The target is a DUF7718 domain-containing protein from Chloroflexota, possibly a single domain of it, and the binder is a 121-residue nanobody.

Target sequence: MSETQFIVYLDEAQRNRYRHWHIWRFGEITGFLIQYEAFINEQWYPVVRYDATHGQPHRDVLHPDGSQSKEMYSYYNNAEVVTIGKQDIFRNWQQYRASFEREMER

Starting nanobody: QVQLQESGGGLVQAGGSLRLSCAASGRTDLIYIMGWYRQAPGKERELVATIYYGGSTKYADSVRGRFTIARDNAKNTVYLQMNSLNPEDTAVYYCNANSLSDEGEGPENYWGQGTQVTVSS

Structure prediction before any mutation:
């Protein structure tokens, strides 16, 4: 069993970051969390999360009011969803941030 | 598992311009930073410019206003436009990239072989 975790910043100003955690067992990923986080108004907010809590990989889009929108990835294994989630966050975090900030102003 | 290939170096007269290119190949879809460093004879390698996937940039003070870094994410290529060159810009220029590994072993750092830039007075 091995465990990996790290954070990388997505911009020079360090107001946007990617959080990564996973566990290997028996040659496969058995648990993971990857997350885009935004620094807004002096605090960090989770905005998009991919994880396999309760056994099925899924994406959560987190909203400022505490609610979340869930998309299941039921036909994918954990390693595939880690790859999908990395690509989604790296390509789209600016759009996710903009939507979150608009919702905060409501 | 990322390879970096620089091109565009050479000899140029002071006041002239050069454009460096660095093409990344291999597992390039998770490269979050690319950039340029330089090393003159007898000196330590120093940052010239970096660019994030999302477009934000950083420049060394000595090149600000003269050099421009740009990134073509579709081609996995970073460019350094060098204008108003002077003899102090003479160095080997190295491409650098930071990437996540495919299976998440953490960030990895890659270097190119370097390309010589020589600015004659």
């Amino acid at each position: 069993m091995s465990e990996t975790q790290f954070i990388v910043y997505l911009d020079e100003a360090q107001r946007n970051r990617y959080r990564h955690w996973h566990i290997w067992r028996f040659g496969e990923i058995t648990g993971f969390l990857i997350q885009y986080e935004a620094f807004i108004n002096e605090q960090w907010y989770p905005v998009v999360r991919y994880d396999a809590t309760h056994g099925q990989p899924h994406r959560d889009v987190l909203h400022p009011d505490g609610s979340q929108s869930k998309e299941m990835y039921s036909y994918y294994n954990n390693a595939e969803v880690v790859t999908i989630g990395k690509q989604d966050i790296f390509r789209n975090w600016q759009q996710y941030r903009a939507s979150f900030e608009r919702e905060m102003e409501r | 598992q990322v390879q970096l290939q620089e091109s565009g170096g050479g000899l140029v007269q002071a006041g002239g311009s050069l454009r460096l290119s660095c093409a990344a190949s291999g597992r390039t879809d998770l490269i979050y930073i690319m950039g340029w460093y330089r090393q003159a004879p007898g000196k330590e390698r120093e940052l010239v410019a970096t660019i994030y996937y999302g477009g934000s940039t950083k420049y060394a003070d000595s090149v600000r206003g003269r050099f421009t870094i740009a990134r073509d994410n579709a081609k996995n290529t970073v460019y350094l436009q060098m204008n108003s060159l002077n003899p102090e810009d003479t160095a080997v220029y190295y491409c650098n990239a930071n990437s996540l590994s495919d299976e998440g072993e953490g960030p990895e750092n890659y270097w190119g072989q370097g390309t010589q830039v020589t600015v004659s007075s």

The site on the target spans strands (T4, F6, V8, Y9, Y18, H22, W24), a loop (L10, D11, E12) and a helical region (K86, Q87, F90, W93, Q94). Numbering is sequential along each chain, not by an antibody scheme.

All structures and binding effects here are computed, not measured, and may be mistaken. Every mutation is made in the binder and judged against the working design, the best one so far. We begin with the starting nanobody, which has no reliably modelled position on the target.

## Design 1: position 104

Problem. Does G104→S, in CDR3, compromise recognition of the target?

Solution. No, recognition is predicted to improve. The binder now takes up a definite position, with the backbone of S104 hydrogen-bonded to the target's T4. Glycine has those backbone atoms too, so serine may help mainly by making the loop less flexible. This becomes the working design.

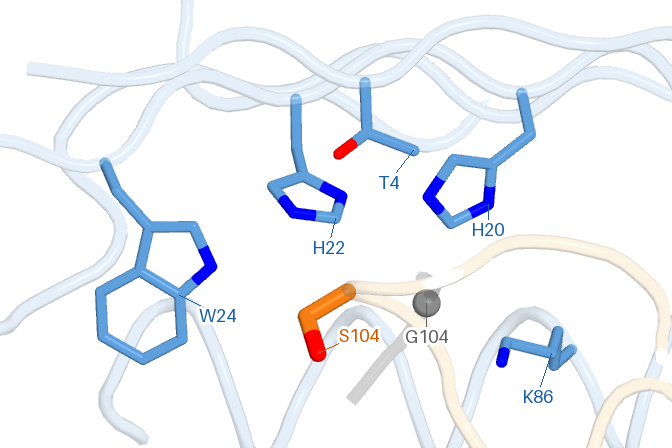
G104→S near the target's T4, H22 and W24, with the old residue gray, the new one orange and target residues blue. The close-ups each come from a single predicted structure, whose polar contacts are dashed; only those that persist from model to model count as bonds in the text.

## Design 2: position 107

Problem. Predict the outcome of P107→W, in CDR3, on complex formation.

Solution. Complex formation is predicted to be strongly disfavoured. Proline rests on the target's F6 and V8, whereas the tryptophan variant has no dependable placement. Tryptophan is hydrophobic too, but it is probably too large here, and it gives up proline's restraint on the backbone. P107 stays.

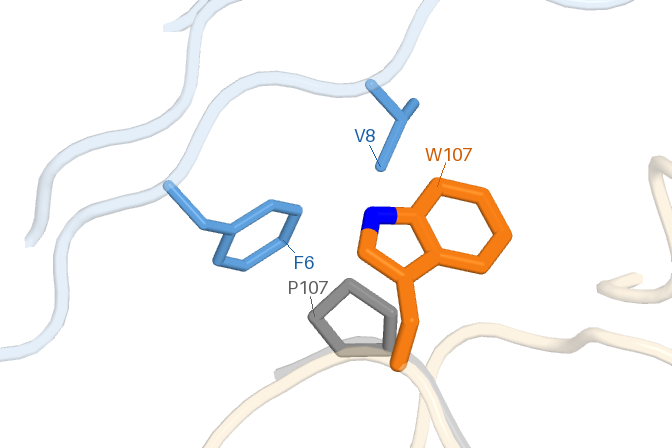
P107→W with the target's F6 and V8.

## Design 3: position 30

Problem. State how L30→A, in CDR1, alters the interaction between binder and target.

Solution. The predicted interaction is greatly diminished. Leucine lies against the target's helical K86, Q87 and F90, and with alanine the complex can no longer be modelled with confidence. A lone methyl group presumably cannot cover that surface, so we keep leucine.

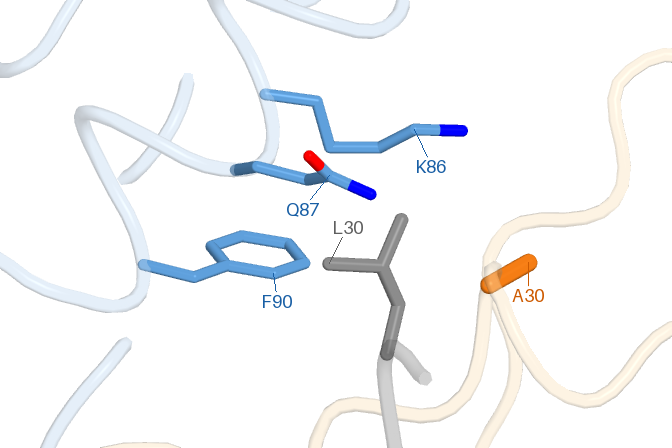
L30→A beside the target's K86, Q87 and F90.

## Design 4: position 100

Problem. Determine whether binding rises after L100→Y, in CDR3.

Solution. No, predicted binding falls steeply. Leucine nestles among the target's F6, V8 and Y18, while its backbone hydrogen-bonds to K86. With tyrosine, no clear binding arrangement emerges. A long, rigid ring with a polar tip seems a poor match for this hydrophobic spot, and L100 remains.

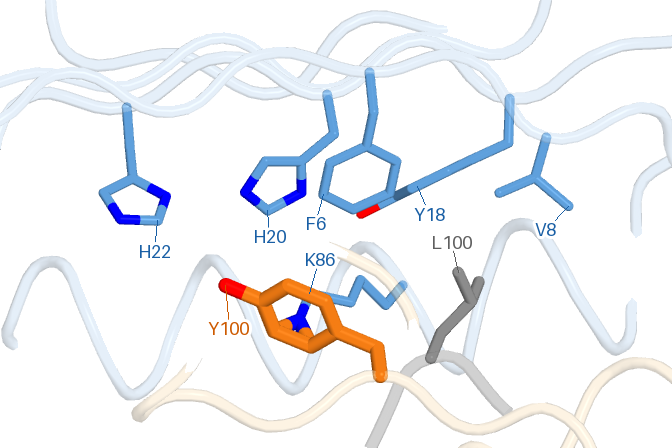
L100→Y among the target's F6, V8, Y18 and K86.

## Design 5: position 52

Problem. How would Y52→H, in CDR2, change the interaction with the target?

Solution. It is expected to weaken it severely. Tyrosine lies along the target's loop at L10, D11 and E12, while the histidine variant has no trustworthy placement. The smaller, more polar ring may be unable to span that stretch. Tyrosine is retained.

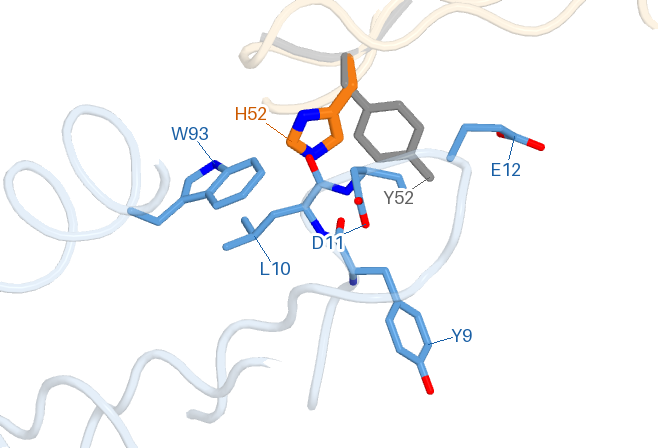
Y52→H alongside the target's L10, D11 and E12.

## Design 6: position 53

Problem. Does Y53→I, in CDR2, compromise recognition of the target?

Solution. No, predicted recognition improves greatly. Tyrosine leans on the target's F90 and R91. Isoleucine keeps F90 and trades R91 for L10 and W93, and the binder's L100 now reaches F90 too. A compact, branched side chain apparently fits better into the hydrophobic patch between loop and helix. I53 joins S104 in the working design.

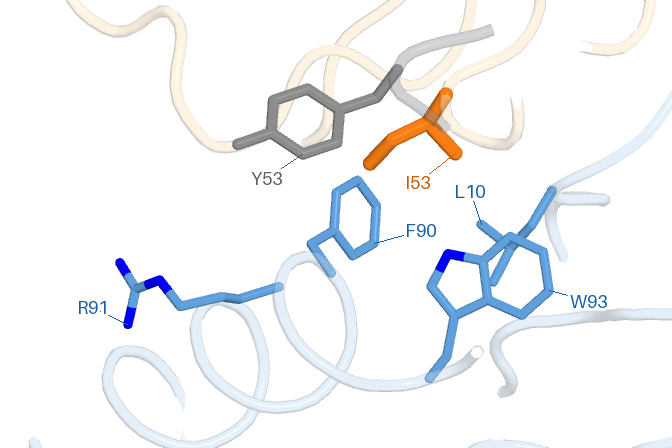
Y53→I with the target's L10, F90, R91 and W93.

## Design 7: position 100

Problem. Predict the outcome of L100→H on complex formation.

Solution. Complex formation is predicted to be heavily disfavoured. Leucine now links the target's strand residues F6, V8 and Y18 to the helical K86 and F90; histidine leaves the binder's position uncertain. It is smaller than tyrosine, so size alone is an unlikely explanation. Both are flat rings with polar atoms, where flexible hydrocarbon seems preferred. Leucine stays.

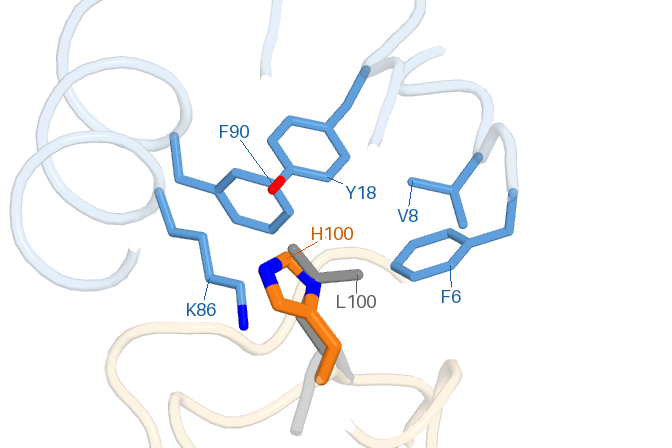
L100→H amid the target's F6, V8, Y18, K86 and F90.

## Design 8: position 31

Problem. State how I31→V, in CDR1, alters the interaction.

Solution. The predicted interaction is diminished. Isoleucine only grazes the target's F90, and valine makes no consistent contact. The binder's I53 also loses the target's W93, suggesting that I31 supports neighbouring parts of the interface. We keep it.

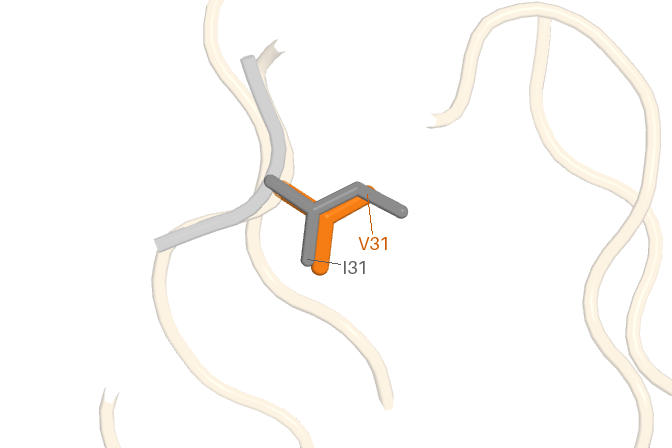
Close-up of I31→V, with no target residue near enough to draw.

## Design 9: position 52

Problem. Determine whether binding rises after Y52→F.

Solution. No, it drops sharply in the prediction. Phenylalanine meets the same target residues, L10, D11 and E12, so the local contacts do not explain the drop. Elsewhere, the binder's I53 loses W93 and its P107 loses V8. Taken with the histidine result, this suggests that the full ring and its hydroxyl together help seat the binder. Y52 stays.

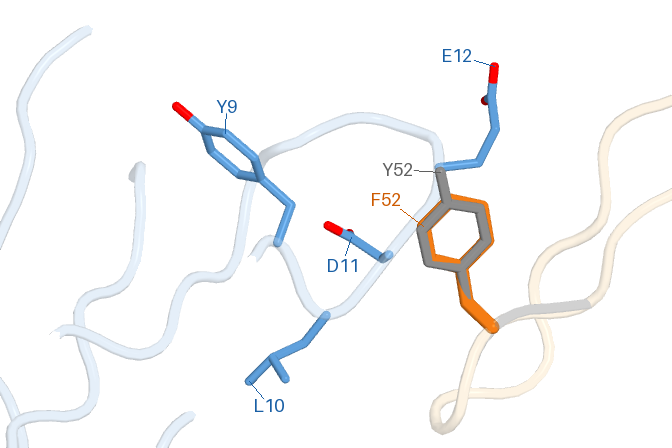
Y52→F next to the target's Y9, L10, D11 and E12.

## Design 10: position 54

Problem. How would G54→S, in CDR2, change the interaction?

Solution. It is predicted to strengthen it. Glycine merely brushes the target's L10, W93 and Q94. Serine makes two hydrogen bonds to the backbone of L10, one from its own backbone and one from its side chain, and sits against D11 and W93. A small hydroxyl group seems well suited to this exposed target backbone. The working design now carries I53, S54 and S104.

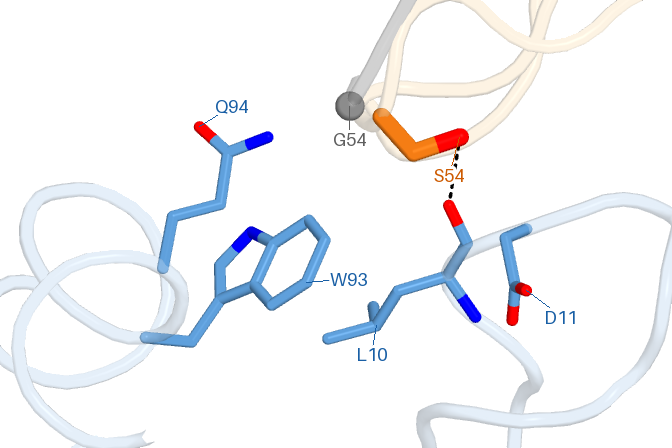
G54→S by the target's L10, D11, W93 and Q94.

## Design 11: position 54

Problem. Does S54→L compromise recognition of the target?

Solution. Yes, predicted recognition is badly compromised. Serine bonds to the target's L10 and fits against D11 and W93, but the leucine variant cannot be placed reliably. Losing the hydroxyl is unlikely to be the whole reason, since glycine also lacks one and still gives a defined complex. Leucine probably crowds the site, and we keep serine.

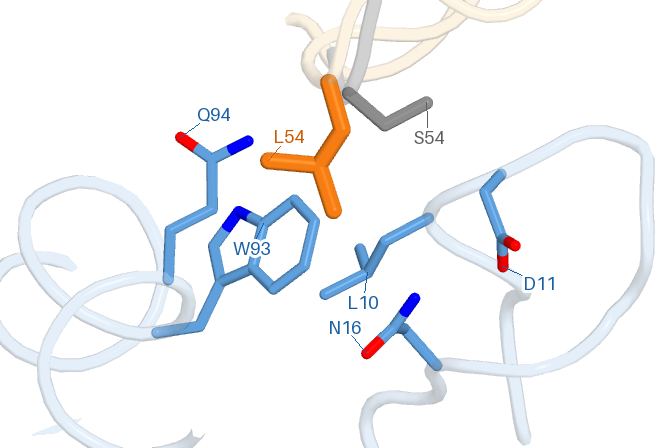
S54→L with the target's L10, D11 and W93.

## Design 12: position 105

Problem. Predict the outcome of E105→A, in CDR3, on complex formation.

Solution. The mutation is predicted to leave complex formation essentially unaffected. Glutamate makes only glancing contact with the target's T4, and alanine does likewise with F6. Neither the charge nor the length seems to matter much here. The working design is unchanged.

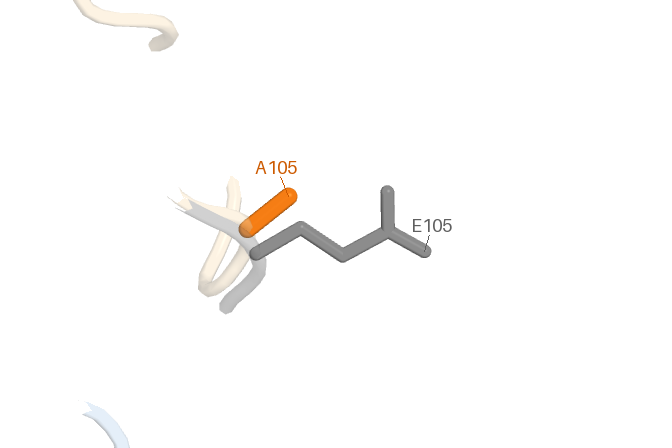
Close-up of E105→A, where no target residue lies within drawing range.

## Design 13: position 57

Problem. State how T57→H, in CDR2, alters the interaction.

Solution. It leaves the predicted interaction about the same. Threonine and histidine both just skim the target's E12, so this position probably lies too far toward the rim for the swap to count. T57 remains.

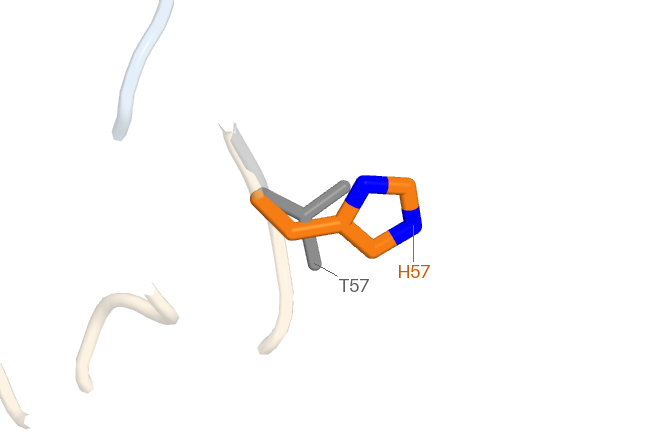
Close-up of T57→H, without any target residue close enough to show.

## Design 14: position 53

Problem. Determine whether binding rises after I53→F.

Solution. No, computed binding falls a long way. Isoleucine touches the target's L10, F90 and W93; phenylalanine retains only F90. The binder's S54 loses its backbone-to-backbone bond with L10 and its contact with D11, and L100 no longer rests on K86. Like tyrosine, phenylalanine misses L10 and W93, which points to shape as well as hydrophobicity. Isoleucine stays.

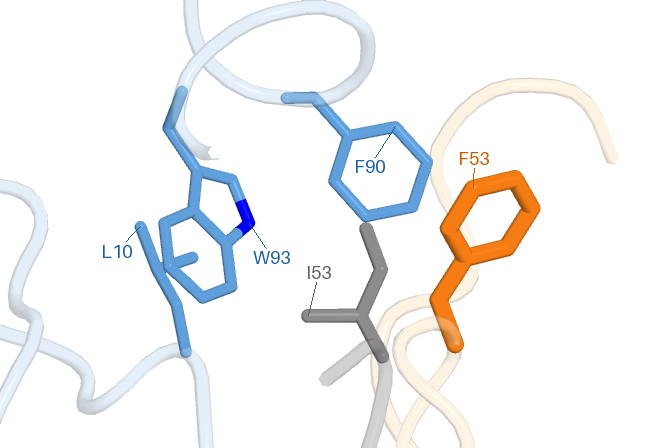
I53→F near the target's L10, F90 and W93.

## Design 15: position 32

Problem. How would Y32→R, in CDR1, change the interaction?

Solution. It is expected to weaken it drastically. Tyrosine bridges the target's V8 and F90, and arginine yields no convincing complex. A positive charge is probably unwelcome against these nonpolar residues, particularly with the target's K86 and R91 nearby. Y32 is retained.

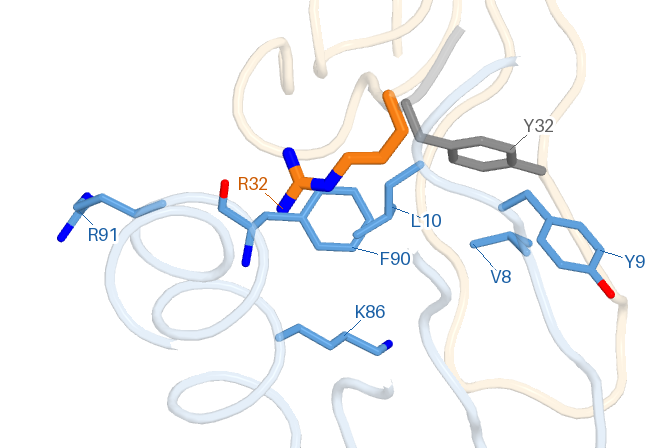
Y32→R with the target's V8, K86, F90 and R91.

## Design 16: position 106

Problem. Does G106→F, in CDR3, compromise recognition of the target?

Solution. No, predicted recognition is largely unaffected. Glycine hardly reaches the target's T4 and F6, while phenylalanine packs against both. The binder also gains a salt bridge from D102 to K86 and a hydrogen bond from E105 to T4, but its P107 loses V8. Gains and loss may offset each other; added contacts do not guarantee a better design. We stay with glycine.

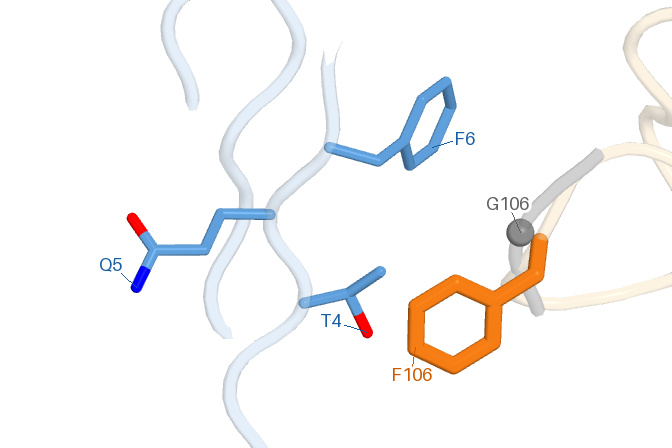
G106→F beside the target's T4, Q5 and F6.

## Design 17: position 107

Problem. Predict the outcome of P107→F on complex formation.

Solution. Complex formation is predicted to be strongly disfavoured. Proline sits on the target's F6 and V8, and phenylalanine, like tryptophan, leaves the binding arrangement unresolved. Proline's compactness, its backbone restraint or both may be responsible; these two large replacements cannot separate them. P107 stays.

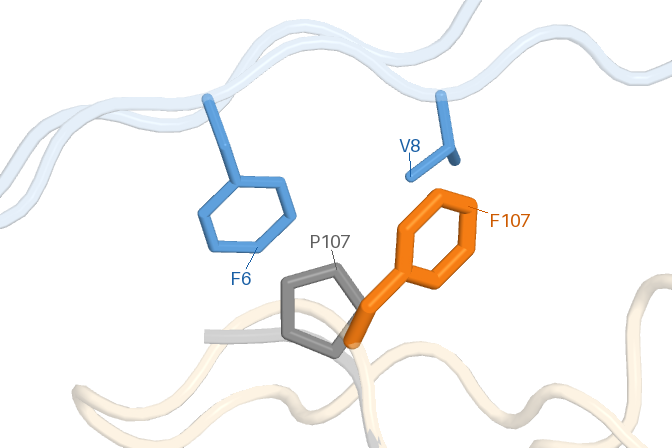
P107→F by the target's F6 and V8.

## Design 18: position 56

Problem. State how S56→D, in CDR2, alters the interaction.

Solution. The predicted interaction is virtually unaltered. Serine hydrogen-bonds to the backbone of the target's E12. Aspartate does too, adds a bond to the backbone of A13 and presses against D11 and E12. It also brings a negative charge close to D11, and repulsion may cancel the gains. Serine remains.

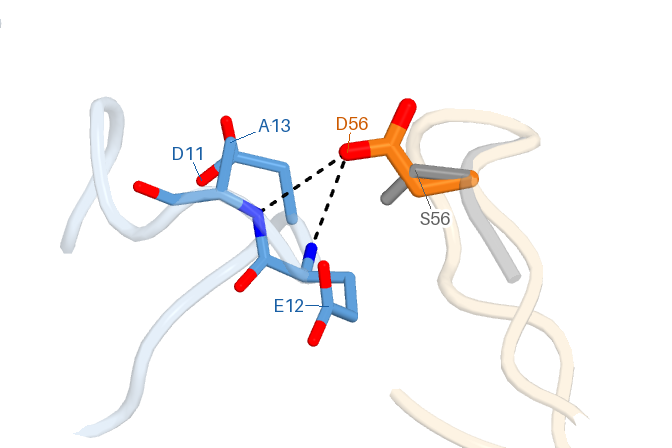
S56→D with the target's D11, E12 and A13.

## What the target wants

The best design carries Y53→I + G54→S + G104→S. It has a confidently modelled interface and is predicted to bind far better than the starting nanobody.

Final nanobody: QVQLQESGGGLVQAGGSLRLSCAASGRTDLIYIMGWYRQAPGKERELVATIYISGSTKYADSVRGRFTIARDNAKNTVYLQMNSLNPEDTAVYYCNANSLSDESEGPENYWGQGTQVTVSS

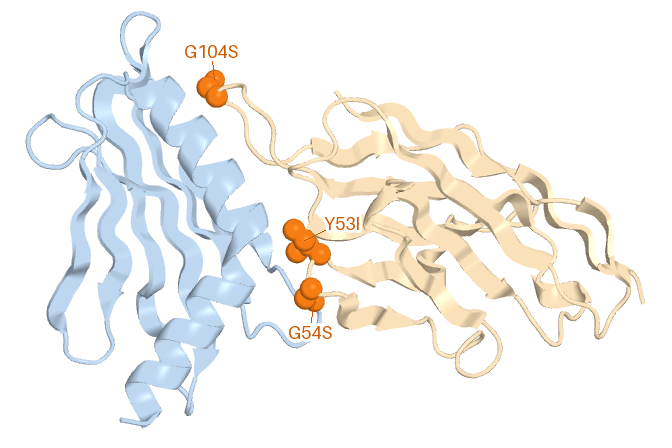
The whole final complex, with the target pale blue, the binder pale orange and side chains that differ from the start as orange spheres.

The predictions favour a closely fitted hydrophobic centre. The binder's L30, Y32, I53 and L100 all converge on the target's F90, while Y32, L100 and P107 cover its V8, and the last two also cover F6. The preferred side chains are leucine at 30 and 100, tyrosine at 32, isoleucine at 53 and proline at 107, with isoleucine at 31 in apparent support.

Along the target's L10 to E12 loop, the predictions favour tyrosine, hydroxyl included, at binder position 52, and a small serine at 54 that bonds to the target's backbone. Serine is also preferred over glycine at 104, where it finally rests against the target's W24. The binder's D29 and the backbone of S101 hydrogen-bond to the target's Q87 and K86, though neither is tested by mutation. Binder positions 56, 57, 105 and 106 tolerate the changes tried, without benefit.

The predictions argue against aromatic rings at binder positions 53, 100 and 107, bulk at 54, positive charge at 32, and trimming the side chains at 30, 31 or 52.